Fitting a helical minibinder to an ABM domain-containing protein

A protein surface that mixes oily and charged side chains poses two problems at once. A binder must cover the nonpolar groups closely enough to exclude water, while leaving each charge either solvated or paired. The site considered here, built from helices, strands and loops, presented such a mixture. It belonged to an ABM domain-containing protein from the Hyaloscypha hepaticicola/Rhizoscyphus ericae species complex.

Target sequence: MAQIASTCEAGTIITLNAWVDPSNCEKYLKLFEPIAAELRKHPENLFTAICVNPTDPGHIRIVHGWSKDSAWFFETFVNGNESFQSFNAETAPMWIKPRVIEHFDRYVEG

Starting binder, 68 residues: GKAELIKRLMKFYEEFQEEAEAFEEELEDLEENGEDEEKYREAKFELNQAQFYQQFAFQAIQRAIAKQ

All structures and effects on binding described here came from computation, and none was measured. The starting binder could not be placed on the target with confidence. Each candidate was made by editing the best design so far and was then compared with it.

Candidate 1. Q49R+A57R, both in the binder's second helix, was predicted to destabilize the complex. The edits replaced a neutral amide and a methyl group with two long, positively charged side chains. Neither this candidate nor its parent had a reliable binding geometry, so contacts could not explain the difference. The starting sequence was retained.

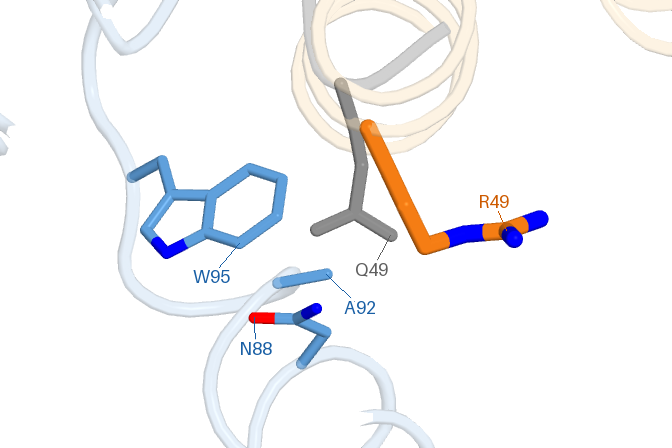
Q49R near target Asn88, Ala92 and Trp95, with the old binder laid onto the new pose, the old side chain in gray, the new one in orange and target residues in blue. Each close-up shows one of several predicted models, with close polar atoms joined by dashes; the text goes by what most predictions agree on, which may be fewer bonds.

Candidate 2. With A60L, in the second helix, predicted binding was much stronger. The Ala60 design had lacked a well-defined pose, whereas Leu60 settled against target Ser70, Ala71 and Phe74. Leucine reaches farther than alanine and offers a branched hydrocarbon surface, which probably filled space along this target helix and helped fix the binder in place. This became the best design so far.

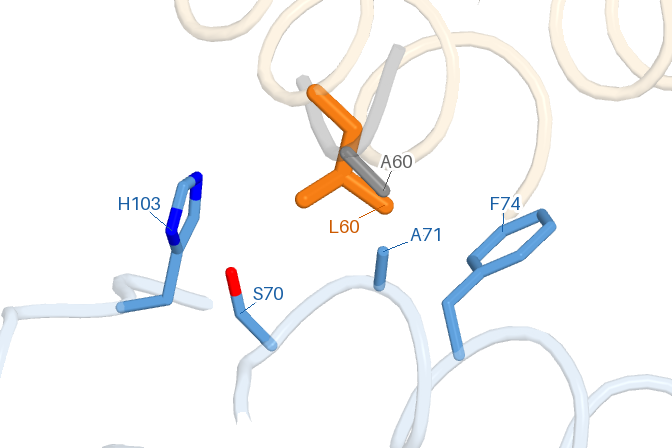
A60L with target Ser70, Ala71, Phe74 and His103.

Candidate 3. F16Y, in the binder's first helix, weakened predicted binding. Phe16 had packed against target Val78, but Tyr16 only grazed Phe74, Val78 and Asn79. Binder Phe12 shifted from Val78 to Glu75 and Asn79, and binder Tyr53 gained a hydrogen bond to Asn88. The added hydroxyl apparently disturbed the nonpolar cover over Val78, a loss that the new contacts did not repay. Phe16 was kept.

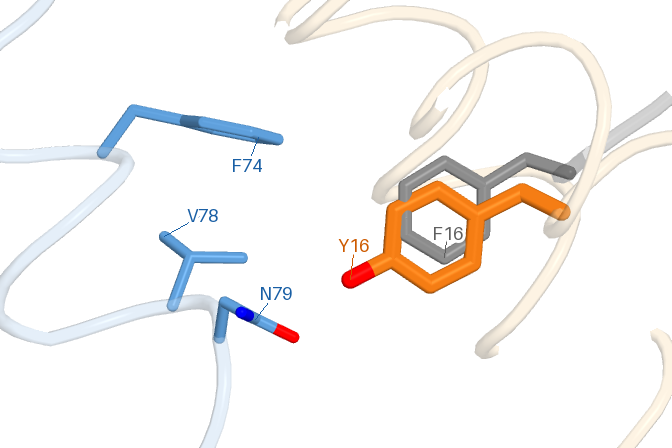
F16Y with target Phe74, Val78 and Asn79.

Candidate 4. Q49F+F56R was predicted to destabilize the complex severely, and no dependable pose remained. In the parent's second helix, Gln49 had formed a hydrogen bond to target Arg99, while Phe56 had lain against target Phe73, Phe74, Ile101 and His103. One edit thus removed a polar partner, and the other put a charge at a largely hydrophobic position. Either could have been costly, and the pair was discarded.

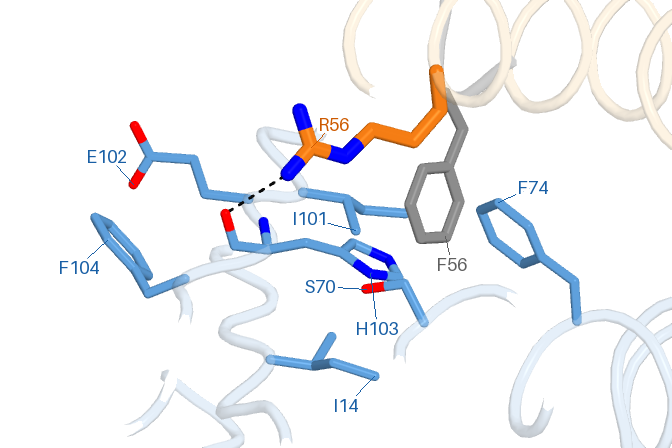
F56R with surrounding target residues, including Phe74, Ile101 and His103.

Candidate 5. Predicted binding was also far weaker with F56M alone. The contacts of Phe56 with target Phe73, Phe74, Ile101 and His103 gave way to an uncertain placement of the whole binder. Because methionine is itself nonpolar, hydrophobicity alone seemed insufficient here. A broad, rigid ring probably spanned the target's helix and strand in a way that a flexible chain could not, and Phe56 stayed.

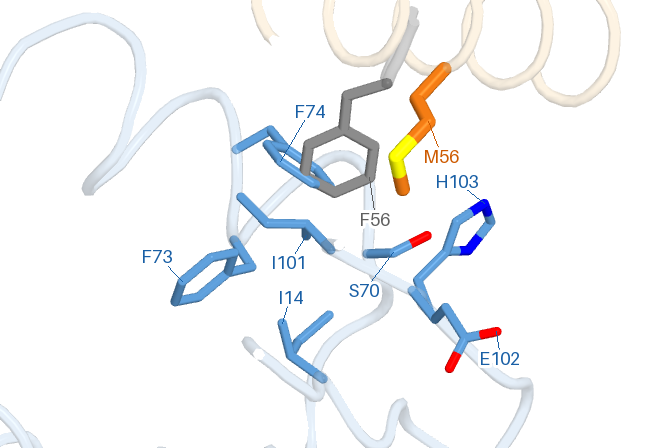
F56M with nearby target residues, including Phe73, Phe74, Ile101 and His103.

Candidate 6. N48M+L60H, both in the second helix, made predicted binding much weaker. Binder Asn48 had rested on target Trp95, and Leu60 on Ser70, Ala71 and Phe74, but the edited binder could not be positioned reliably. A flat, polar imidazole was plausibly a poor substitute for leucine, although the simultaneous change at position 48 prevented a firm assignment. Neither edit was carried forward.

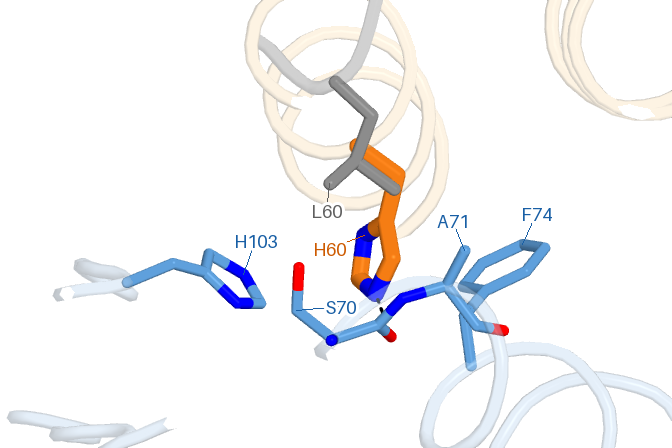
L60H with target Ser70, Ala71, Phe74 and His103.

Candidate 7. A57L was predicted to destabilize the complex. Leu57 packed on target Phe74, just as Ala57 had, but three contacts made by the binder's first helix disappeared: Leu5 with Ala71, Leu9 with Phe74, and Phe12 with Val78. The larger side chain seemed to act as a wedge, keeping its own contact while holding the neighboring helix away from the target. Ala57 was retained.

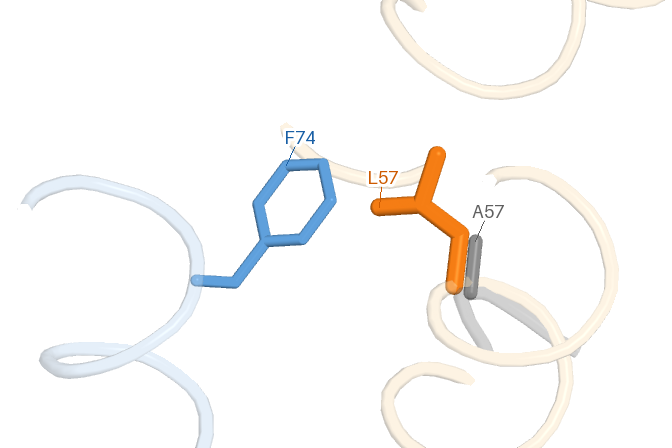
A57L with target Phe74.

Candidate 8. The smaller substitution A57V weakened predicted binding greatly. Where Ala57 had fitted against target Phe74, valine left the binder without a credible pose. Valine branches at its beta carbon, placing bulk close to the backbone, and it favors helices less than alanine or leucine does. Both substitutions suggested that this position had little room beyond a methyl group, and alanine again remained.

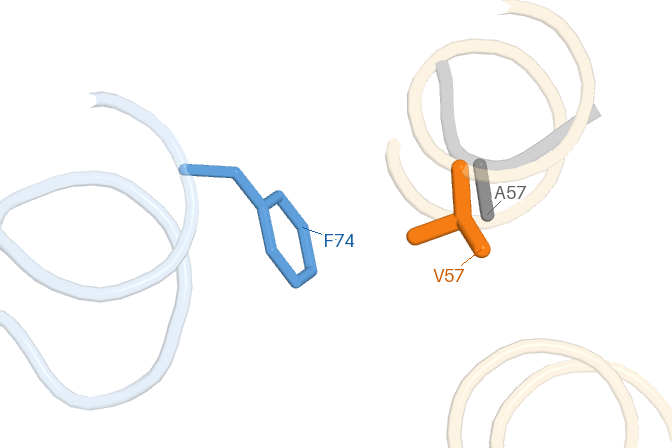
A57V with target Phe74.

Candidate 9. For A3L+Y53A, predicted binding was far weaker, and the binding geometry became uncertain. Ala3, in the binder's first helix, had made no persistent contact with the target, whereas Tyr53, in the second, had packed on target Val78. Removing that ring offered the more obvious explanation, but this candidate could not separate the two effects. The pair was set aside.

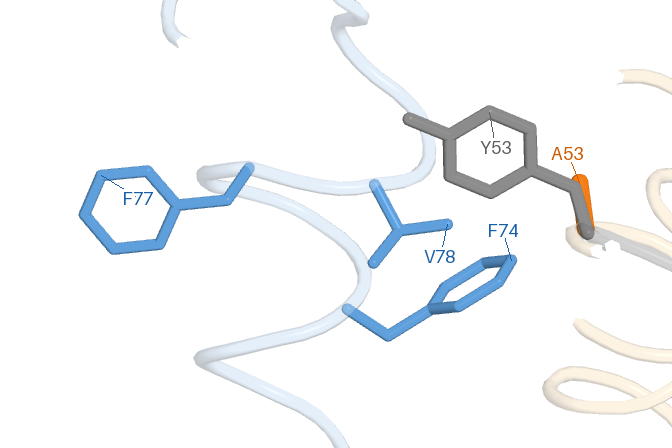
Y53A, made together with A3L, with target Phe74, Phe77 and Val78.

Candidate 10. Y53A by itself was predicted to destabilize the complex, though less severely. Ala53 made only glancing contact with target Phe74 and Val78. Binder Phe12 and Phe16 both lost Val78, while Phe16 moved onto Phe74 and Phe56 reached Val78, as if the rings were rearranging around a gap. Tyr53 was kept. The comparison implied that A3L had added to the loss in candidate 9, for reasons the contacts did not reveal.

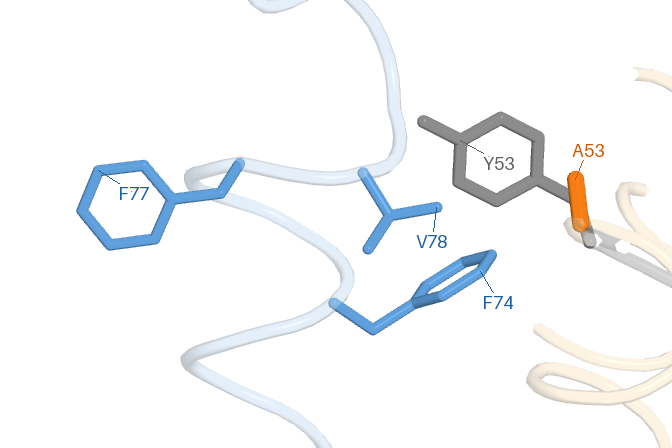
Y53A with target Phe74, Phe77 and Val78.

Candidate 11. A large predicted destabilization followed Y53L+L60Y, which left no trustworthy pose. Binder Tyr53 had covered target Val78, and Leu60 had fitted against Ser70, Ala71 and Phe74. The exchange preserved the binder's composition but moved its bulk along the helix. Leucine may have been too small at one position, or tyrosine too large at the other, and neither edit was adopted.

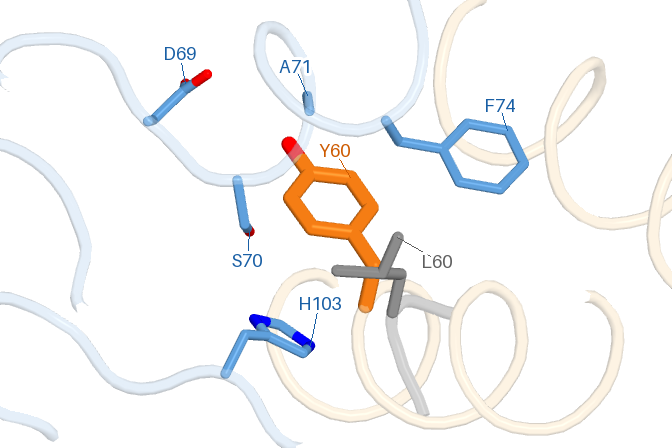
L60Y with target Asp69, Ser70, Ala71, Phe74 and His103.

Candidate 12. F12Y+Q49E was predicted to stabilize the complex. In the first helix, Tyr12 preserved the packing of Phe12 on target Phe74 and Val78. In the second, the hydrogen bond from Gln49 to target Arg99 became a salt bridge from Glu49, which also packed against Asn88. Pairing a carboxylate with arginine was a reasonable source of the gain, although neither edit was tested alone. Both entered the best design so far.

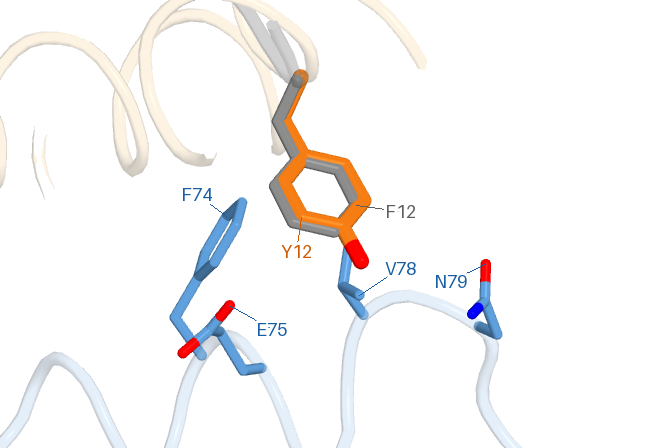
F12Y with target Phe74, Glu75, Val78 and Asn79.

Candidate 13. When Y53A was made in this new background, predicted binding was weaker. Packing of Tyr53 on target Val78 again dwindled to light contact of Ala53 with Phe74 and Val78. Binder Tyr12 gained contact with Glu75, and Phe16 with Phe74, without making up the difference. The repeated result supported a need for substantial bulk beside Val78, and Tyr53 remained.

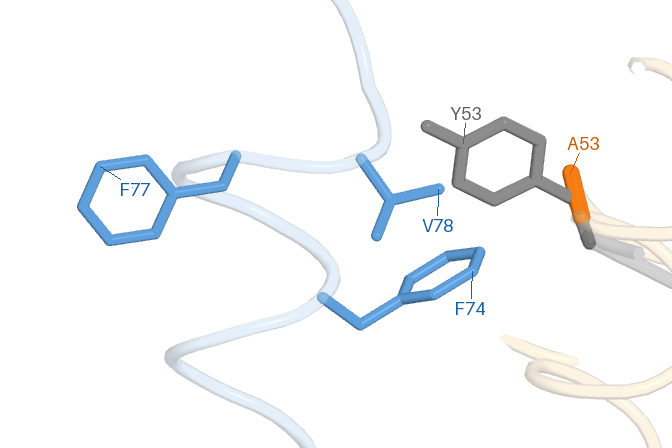
Y53A in the Tyr12 and Glu49 background, with target Phe74, Phe77 and Val78.

Candidate 14. F16Y, also repeated in this background, was predicted to destabilize the complex. Binder residue 16 traded packing on target Val78 for a hydrogen bond to Asn79. Further hydrogen bonds joined binder Tyr12 to Glu75, on which it also packed, and binder Tyr53 to Asn88. However, Tyr12 lost Val78, and binder Leu9 lost Phe74. Surface hydrogen bonds must compete with water, which may explain why they did not offset the lost nonpolar packing. Phe16 was again kept.

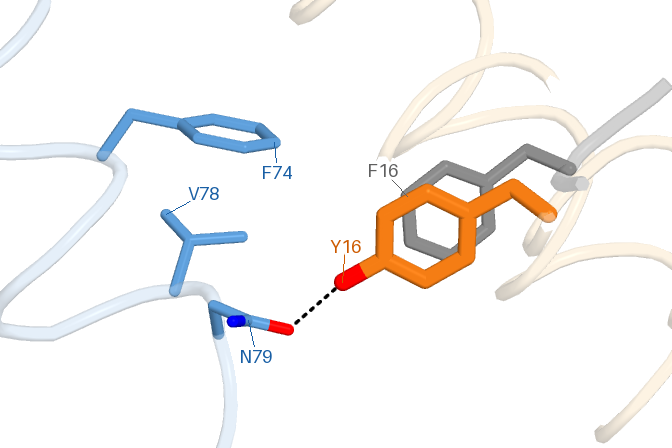
F16Y in the Tyr12 and Glu49 background, with target Phe74, Val78 and Asn79.

Candidate 15. R8Q+F56L made predicted binding far weaker, with no convincing placement of the binder. Arg8, in the first helix, had formed a salt bridge with target Glu75, which neutral glutamine could not reproduce. Leucine removed the ring that had met target Phe73, Phe74, Ile101 and His103. The result agreed with the earlier sensitivity of position 56, but the share due to each edit was unknown. Both were dropped.

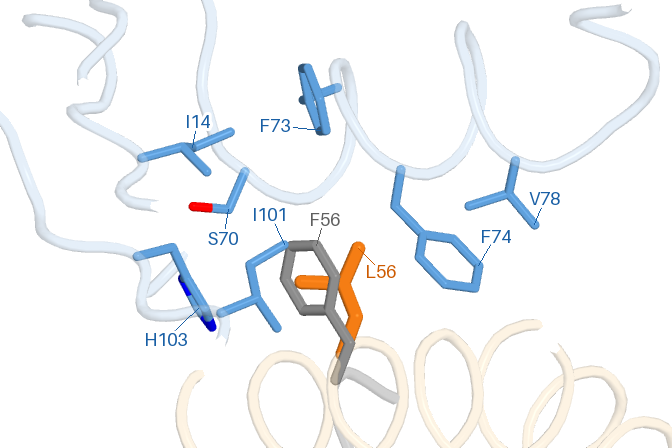
F56L with neighboring target residues, including Phe73, Phe74, Ile101 and His103.

Candidate 16. With R63S, in the second helix, predicted binding was stronger. Arg63 had made a hydrogen bond to target Ser70 and a salt bridge with Asp105, whereas Ser63 merely brushed His103. Binder Lys67 took over the salt bridge with Asp105, and Leu60 lost its contact with Ala71. The contacts alone did not explain the gain, though removing a long cation may have eased crowding or repulsion near Lys67. The edit was kept.

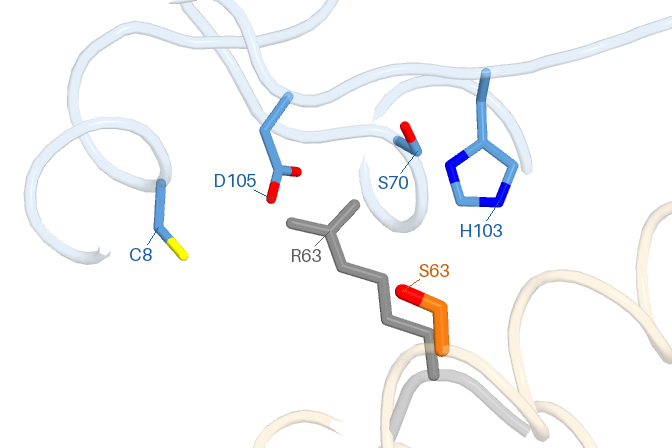
R63S with target Cys8, Ser70, His103 and Asp105.

Candidate 16 was the best design overall, carrying F12Y+Q49E+A60L+R63S. Its interface was modelled with confidence, and its predicted binding was far stronger than that of the starting sequence.

Final binder: GKAELIKRLMKYYEEFQEEAEAFEEELEDLEENGEDEEKYREAKFELNEAQFYQQFAFQLIQSAIAKQ

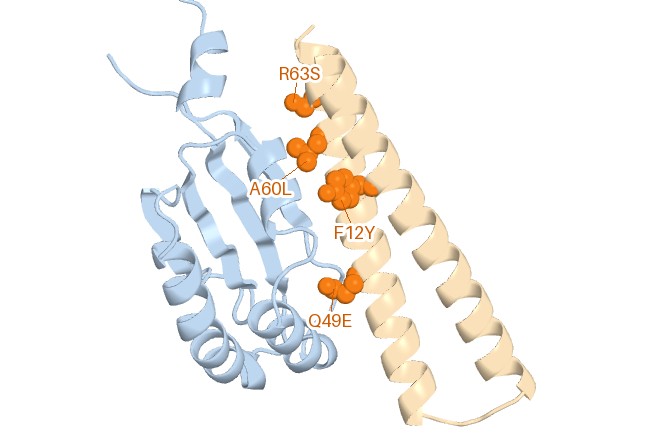
The whole final complex, with the target in pale blue, the binder in pale orange and the side chains that differ from the start as orange spheres.

For this target, the predictions favored a closely fitted nonpolar core around its Phe74 and Val78. On the binder's second helix, that meant an aromatic Phe56 against target Phe73, Phe74, Ile101 and His103, an aliphatic Leu60 against Ser70, Phe74 and His103, a small Ala57 against Phe74, and a bulky Tyr53 on Val78. From the first helix, Leu9 and Tyr12 added cover on Phe74, and Tyr12 and Phe16 on Val78. Other modelled contacts were never tested by editing: binder Leu5 with target Ala71, Phe45 with Asn88, Ala89 and Ala92, Phe52 with Leu16, Arg99 and Ile101, and Gln59 with His103 and the backbone of Ile101.

Around this core, the favored design paired opposite charges: binder Arg8 with target Glu75, binder Glu49 with target Arg99, and binder Lys67 with target Asp105, with serine preferred to arginine at binder position 63. The predictions argued against enlarging the binder's Ala57, stripping the ring from its Tyr53 or Phe56, or adding a hydroxyl to its Phe16, where new hydrogen bonds came at the expense of nonpolar packing.